# Substitutions in a minibinder against a Synechococcus DUF718 protein

The target, a DUF718 domain-containing protein from an unclassified Synechococcus: MAAGFMNCVRARLKQAELWEEYLAQMAAWERPAGLVSMHIARTSERDLCFVGLWDSEDAIAAARPQMIALLDQQRPMLDELSVDLGCTDPVSGPLLLSD

The starting binder, 74 residues long: MTDEERKAILREAVRALSQAADIGALDPDEDVELFEAAIEIVAELPESDPEARRFRRRLRRIRRLMRARFGYRR

Predicted complex (target, then binder):
């Protein structure tokens, strides 16, 4: 069914060689209920963009513990993006158009 | 309340807010309430305290993300 909410999370791997491990962790991850699909793009040598499409805002809210656990597992592989940003640069919101 | 007690509260609040923020799942009611409480507490700490400076930086990130996500005006 069509998704109702999207989160996009940008992050940077400490080294390009970590792509294999990052993707292995994503492939092994037990996906939360309500995650319709996920997409991971390599946006530069070390930069990634995760996109999650969710049934609803309530679905991603219910998945917070599972997503936090995954991110905590991945933190050792991630650079700090800036003094003020931490390890991720997220945006999210209601999905207004989905074909 | 002592400054060390304030910092203990802030460590937990900032951790929880940062966790939700890191994944793009800040909540417009629950997390705004927690954020506003954290702002009041951090205002009581000395500006020269390095840990208080870190809390203030993290809370500025949270505010920016809340503004972007749902138009927070404070």
């Amino acid at each position: 069914m069509a998704a109702g909410f999207m989160n996009c999370v940008r992050a940077r791997l400490k080294q390009a060689e970590l792509w294999e491990e990052y993707l292995a962790q994503m492939a092994a991850w037990e996906r939360p209920a309500g995650l319709v699909s996920m997409h991971i793009a390599r946006t530069s040598e070390r930069d990634l963009c995760f996109v999650g499409l969710w049934d609803s805002e309530d679905a991603i809210a219910a998945a917070r513990p599972q997503m936090i656990a995954l991110l905590d597992q991945q933190r050792p592989m991630l650079d700090e993006l800036s003094v003020d940003l931490g390890c991720t640069d997220p945006v999210s919101g209601p999905l207004l158009l989905s074909d | 309340m002592t400054d060390e007690e304030r910092k203990a509260i802030l460590r937990e609040a900032v951790r929880a807010l940062s966790q939700a923020a890191d994944i793009g799942a800040l909540d417009p009611d629950e997390d705004v309430e927690l954020f506003e409480a954290a702002i009041e507490i951090v205002a009581e700490l000395p500006e020269s305290d390095p840990e208080a400076r870190r809390f203030r930086r993290r809370l500025r990130r949270i505010r920016r993300l809340m503004r972007a996500r749902f138009g927070y005006r404070r």

The target site has a helical side, where hydrophobic Ile60, Met67, Ile68 and Leu71 lie among charged Glu57, Arg64 and Arg75. It also includes a loop from Val83 to Thr88 and strand residues such as Phe5, Asp89, Pro90 and Ser92. The binder meets the helical side mainly with helix 1 and the following loop, while helix 3 faces the target's loop and strands. All structures and binding effects here are computed, not measured.

## Asp27Tyr

Q: Briefly, what is Asp27Tyr predicted to do to binding?

A: Very little, so the starting design stays. In the binder's loop, Asp27 only grazes target Arg64. Tyrosine rests against target Glu57 and Ala61 and hydrogen-bonds to Asp58, but binder Leu65 leaves target Pro90. The gains and the loss may cancel.

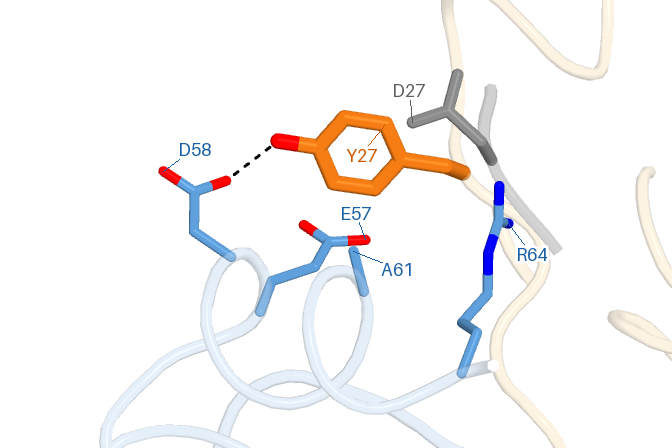
Asp27Tyr, with the old side chain gray, the new one orange, and target Glu57, Asp58, Ala61 and Arg64 blue. These views use one predicted model apiece and draw its polar contacts as dashes; the description keeps to bonds found in a majority of the models.

## Ile23Val

Q: Does Ile23Val enhance predicted binding?

A: No, it reduces it and is set aside. Ile23, in binder helix 1, nestles against target Arg64, Met67 and Leu71, and its backbone hydrogen-bonds to Asn7. Valine is one carbon smaller and may leave this patch underfilled when nothing else changes, though the variant cannot be placed reliably on the target.

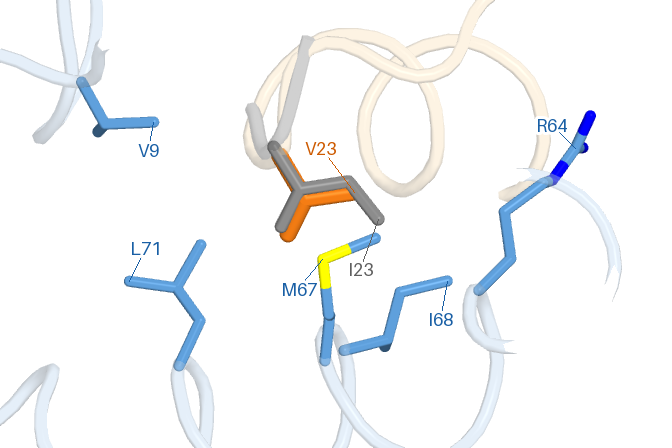
Ile23Val with target Arg64, Met67, Ile68 and Leu71.

## Gln19Met

Q: Would one expect the Gln19Met variant to bind less well than the best design so far?

A: Yes, much weaker binding is predicted, so glutamine stays. In binder helix 1, Gln19 lies against target Ile68. Methionine might seem suited to that hydrophobic neighbour, but no dependable binding arrangement emerges. Glutamine's polar amide may matter in a way this contact does not reveal.

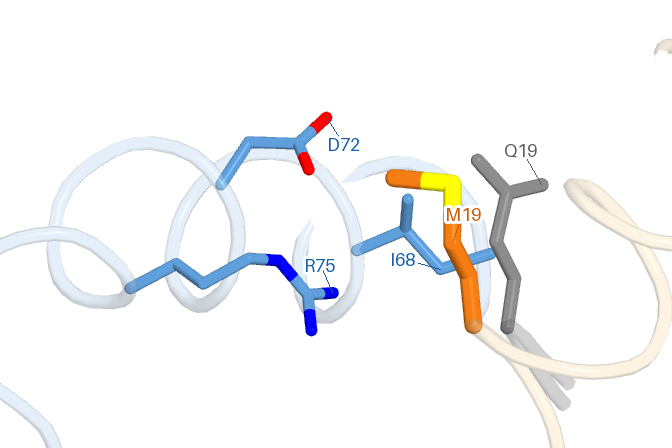
Gln19Met with target Ile68, Asp72 and Arg75.

## Arg69Asn

Q: Weaker or stronger: the binder with Arg69Asn?

A: Far weaker in the prediction, and the variant is dropped. From binder helix 3, Arg69 touches target Phe5 and Ser92 and forms a salt bridge with Glu57. Asparagine is short and neutral, but the variant's placement is too uncertain to blame any particular lost contact.

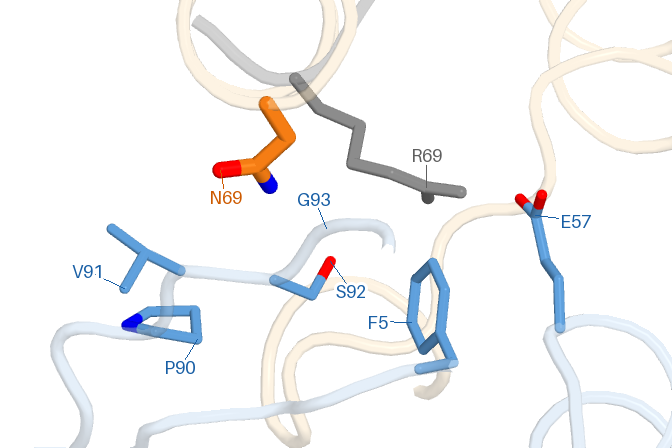
Arg69Asn with target Phe5, Glu57 and Ser92.

## Ala21Met, Arg64Ala and Arg69Lys

Q: How does predicted affinity change with Ala21Met, Arg64Ala and Arg69Lys?

A: It falls sharply, and none is kept. Beforehand, binder Ala21 in helix 1 brushes target Pro90, binder Arg64 in helix 3 brushes target Leu85 and Asp89, and binder Arg69 pairs with target Glu57. The variant yields no trustworthy complex, and the three effects cannot be separated.

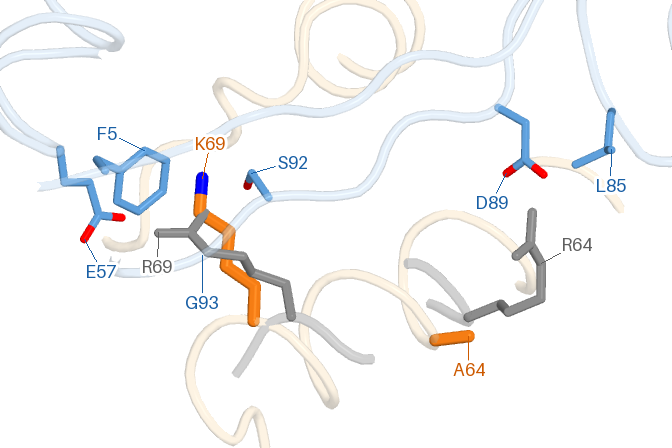
Arg69Lys and Arg64Ala with target Phe5, Glu57, Leu85 and Asp89.

## Ala20Ser

Q: Briefly, how does Ala20Ser affect modelled binding?

A: Hardly at all, so alanine stays. Ala20, in binder helix 1, skims target Arg64 and Ile68. Serine hydrogen-bonds to that arginine, which also gains a salt bridge with binder Glu30. These polar contacts may only repay the cost of displacing water.

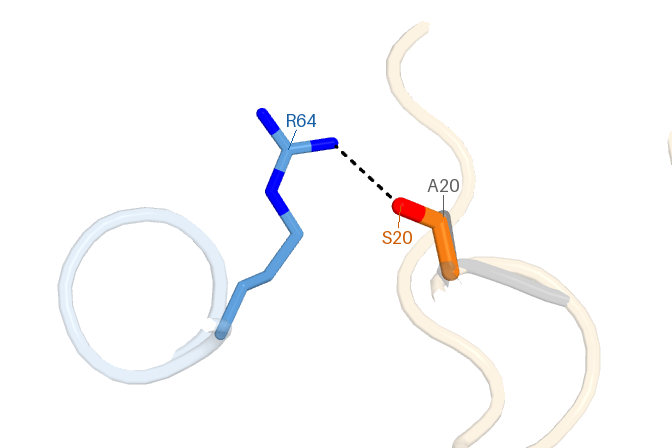
Ala20Ser with target Arg64.

## Ile23Val, Ala25Ile and Asp27Tyr

Q: Does combining Ile23Val, Ala25Ile and Asp27Tyr enhance predicted binding?

A: Yes, predicted binding improves, making this the best design so far. Binder Val23 sits against target Met67, Ile68 and Leu71. In the binder's loop, Ile25 keeps alanine's contacts with target Ile60 and Arg64 and adds Ala61 and Met67. Binder Tyr27 lies on target Ala61 and Arg64 and hydrogen-bonds to the Ala61 backbone. Some contacts with target Pro90 and Ser92 disappear.

Neither Ile23Val nor Asp27Tyr helps alone, which points to Ile25 or to the combination. Perhaps the larger residue at 25 complements the smaller one at 23.

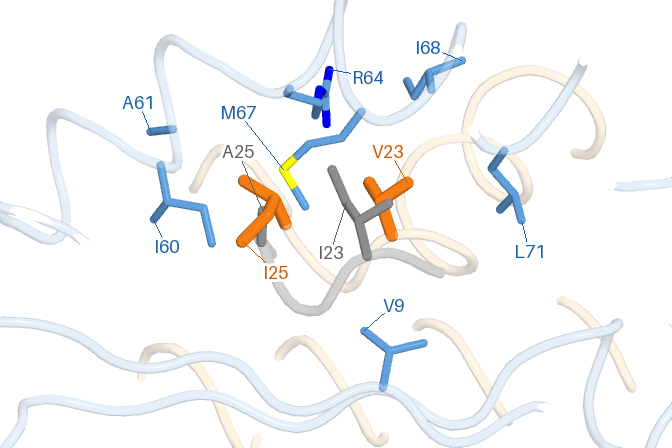
Ile23Val and Ala25Ile with target Ile60, Ala61, Arg64, Met67, Ile68 and Leu71.

## Ile62Val

Q: Would one expect the Ile62Val variant to bind less well than the best design so far?

A: No, better binding is expected, and Val62 is carried forward. Neither residue at this position in binder helix 3 touches the target consistently. Binder Val23 gains contact with target Arg64, so a small internal adjustment is possible, but the contacts do not establish the cause.

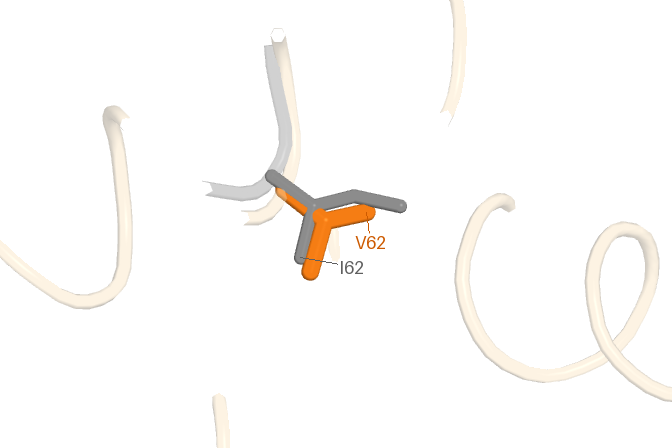
Ile62Val, with no target residue near enough to draw.

## Leu26Asp

Q: Weaker or stronger: the binder with Leu26Asp?

A: Much weaker, as computed, so leucine stays. Leu26, in the binder's loop, scarcely reaches target Arg64, and the variant has no reliable placement. Leucine may support the loop's shape in a way a small, charged aspartate cannot.

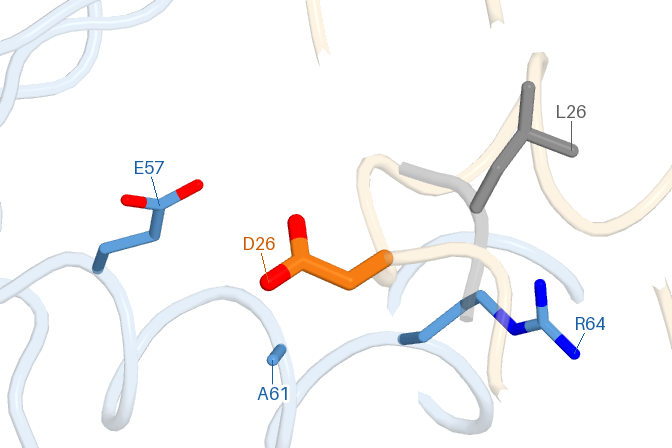
Leu26Asp laid onto the earlier design's pose, with target Glu57, Ala61 and Arg64.

## Arg69Glu

Q: How does predicted affinity change with Arg69Glu?

A: It holds about steady, and arginine is retained. Binder Arg69 touches target Phe5, pairs with Glu57 and hydrogen-bonds to the Ser92 backbone, whereas glutamate makes no lasting contact. Those interactions therefore seem dispensable in this design. The contacts leave unexplained why asparagine fares so much worse in the starting design.

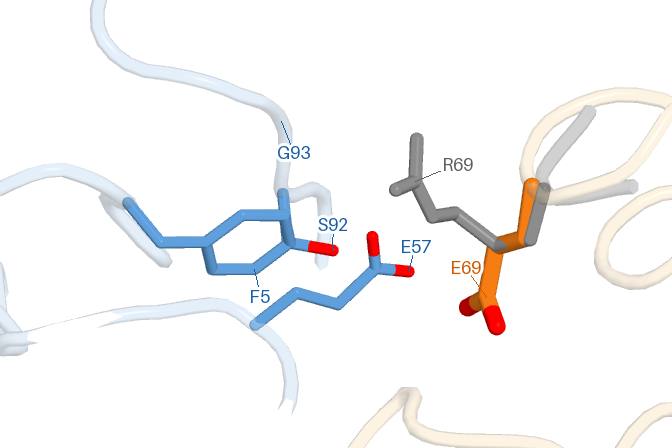
Arg69Glu with target Phe5, Glu57 and Ser92.

## Ile9Val, Tyr27Asp and Leu65His

Q: Briefly, what do Ile9Val, Tyr27Asp and Leu65His do to predicted binding?

A: They impair it and are discarded. Position 9 in binder helix 1 has no stable target contact either way, while His65 in helix 3 meets target Pro90 more closely than leucine does. Binder Asp27 gives up tyrosine's hold on target Ala61, and binder Val23 loses target Arg64. Removing the ring is a plausible cause, but it is not isolated.

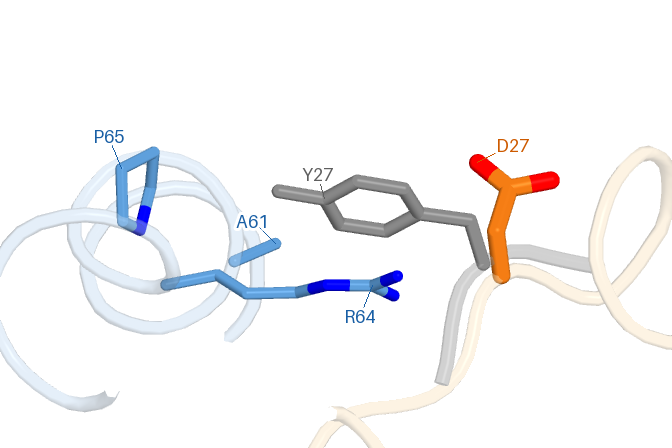
Tyr27Asp with target Ala61, Arg64 and Pro65.

## Ala20Thr, Arg61Met and Arg69Pro

Q: Does the variant with Ala20Thr, Arg61Met and Arg69Pro enhance modelled binding?

A: No, predicted binding drops steeply, and the variant is rejected. No credible complex emerges. Threonine adds bulk where binder Ala20 meets target Arg64. Methionine's side chain cannot supply the hydrogen bonds that Arg61, in binder helix 3, makes to target Leu85 and Thr88, and proline at 69 may distort that helix. Any of these could contribute.

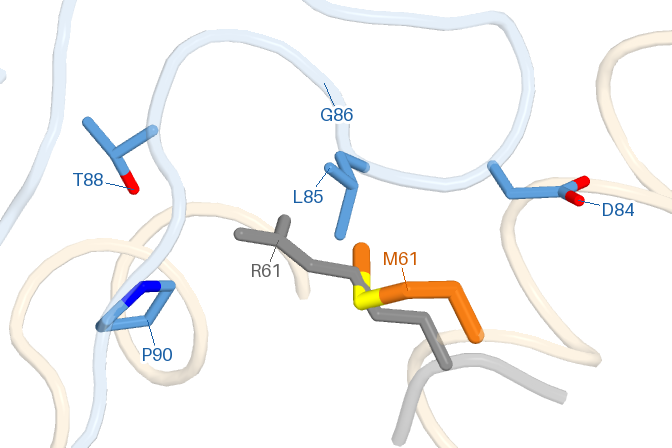
Arg61Met with target Asp84, Leu85 and Thr88.

## Arg61Lys

Q: Would one expect the Arg61Lys variant to bind less well than the best design so far?

A: No, far better binding is predicted, and Lys61 is carried forward. Like arginine, it leans on target Leu85 and hydrogen-bonds to the Leu85 and Thr88 backbones and the Thr88 side chain. New salt bridges join binder Arg60 to target Asp84 and binder Arg64 to target Asp89, although some packing on the helical side is lost. Lysine's smaller charged tip may let helix 3 settle better against the target loop.

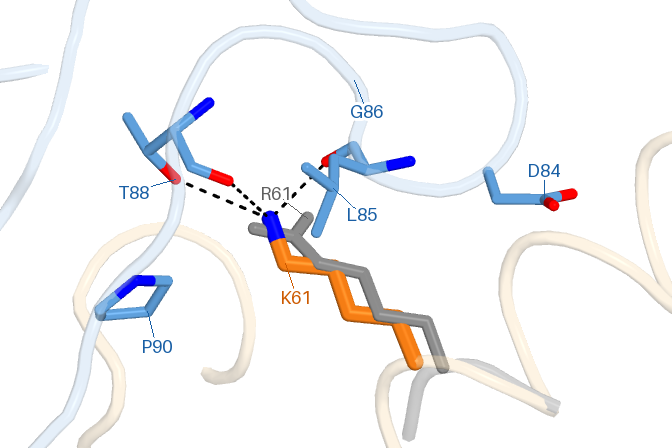
Arg61Lys with target Asp84, Leu85 and Thr88.

## Asp22Ser, Tyr27His and Arg64Asn

Q: Weaker or stronger: the binder with Asp22Ser, Tyr27His and Arg64Asn?

A: Far weaker by prediction, so none is adopted. In binder helix 1, Ser22 keeps the backbone hydrogen bond to target Thr88 but loses aspartate's salt bridge with Arg75. Binder Asn64 loses the bridge to target Asp89. Binder His27 retains most of tyrosine's contacts but no longer packs against target Ala61. The missing charge pairs are likely contributors, though neither is tested alone here.

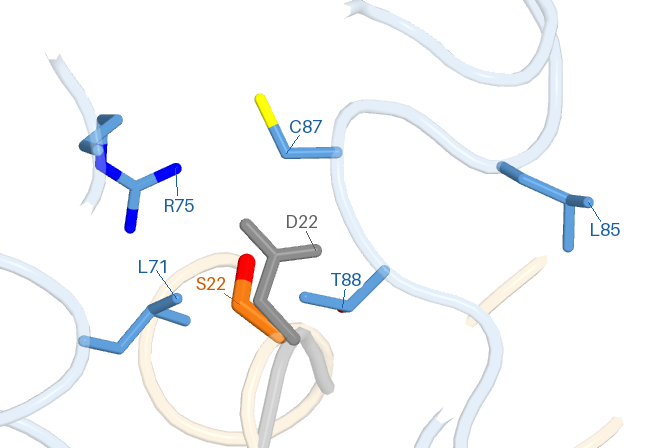
Asp22Ser with target Leu71, Arg75 and Thr88.

## Asp22Trp

Q: How does predicted affinity change with Asp22Trp?

A: It falls greatly, and aspartate stays. Tryptophan spreads over target Leu71, Arg75, Leu78, Cys87 and Thr88 and keeps the backbone hydrogen bond, but forfeits the salt bridge with Arg75. Together with the serine variant, this suggests that charge matters more here than contact area.

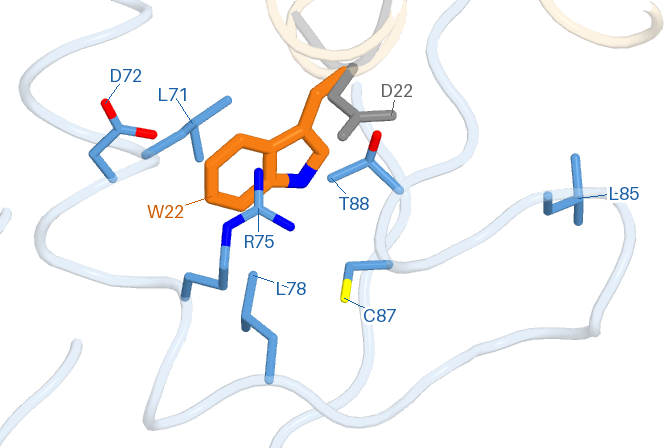
Asp22Trp with target Leu71, Arg75, Leu78, Cys87 and Thr88.

## Tyr27Asp, Lys61Arg and Arg69Met

Q: Briefly, how do Tyr27Asp, Lys61Arg and Arg69Met affect computed binding?

A: They impair it severely and are not kept. Binder Asp27 loses target Ala61, and binder Met69 makes no persistent contact. Binder Arg61 lacks lysine's hydrogen bond to the target Leu85 backbone, and the salt bridges to target Asp84 and Asp89 vanish. This fits a preference for lysine, although the other substitutions may share the blame.

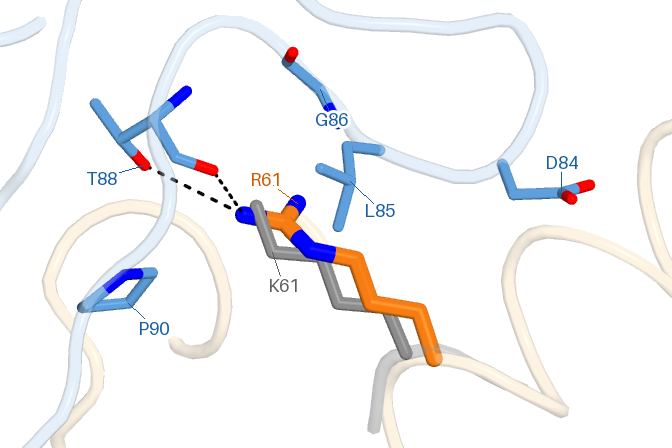
Lys61Arg with target Asp84, Leu85 and Thr88.

## The best design and what the target wants

The best design overall carries Ile23Val, Ala25Ile, Asp27Tyr, Arg61Lys and Ile62Val, and is predicted to bind far better than the start, with a confidently modelled interface.

Its sequence: MTDEERKAILREAVRALSQAADVGILYPDEDVELFEAAIEIVAELPESDPEARRFRRRLRKVRRLMRARFGYRR

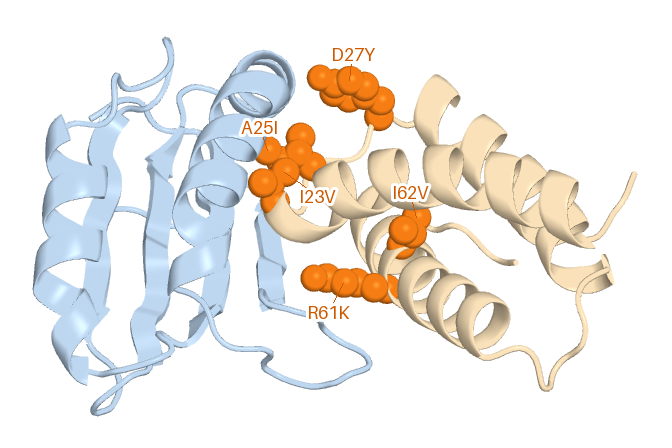
The final complex, with the target pale blue, the binder pale orange and the substituted side chains as orange spheres.

On the target's helical side, the predictions favor an acidic residue at binder position 22, opposite target Arg75. They also favor binder Val23, Ile25 and Tyr27 as a set, with branched hydrophobic side chains covering target Ile60, Met67, Ile68 and Leu71 and a ring over Ala61 and Arg64. At the target loop, they favor lysine at binder position 61, flanked by arginines that pair with target Asp84 and Asp89. Valine at binder position 62 appears to help indirectly.

The predictions argue against trading the charge of binder Asp22 for bulk, placing methionine at 19 or aspartate at 26, or shrinking Ile23 alone. Binder position 69 is less clear, tolerating glutamate in one design but not asparagine in another. Extra contacts alone do not guarantee better predicted binding.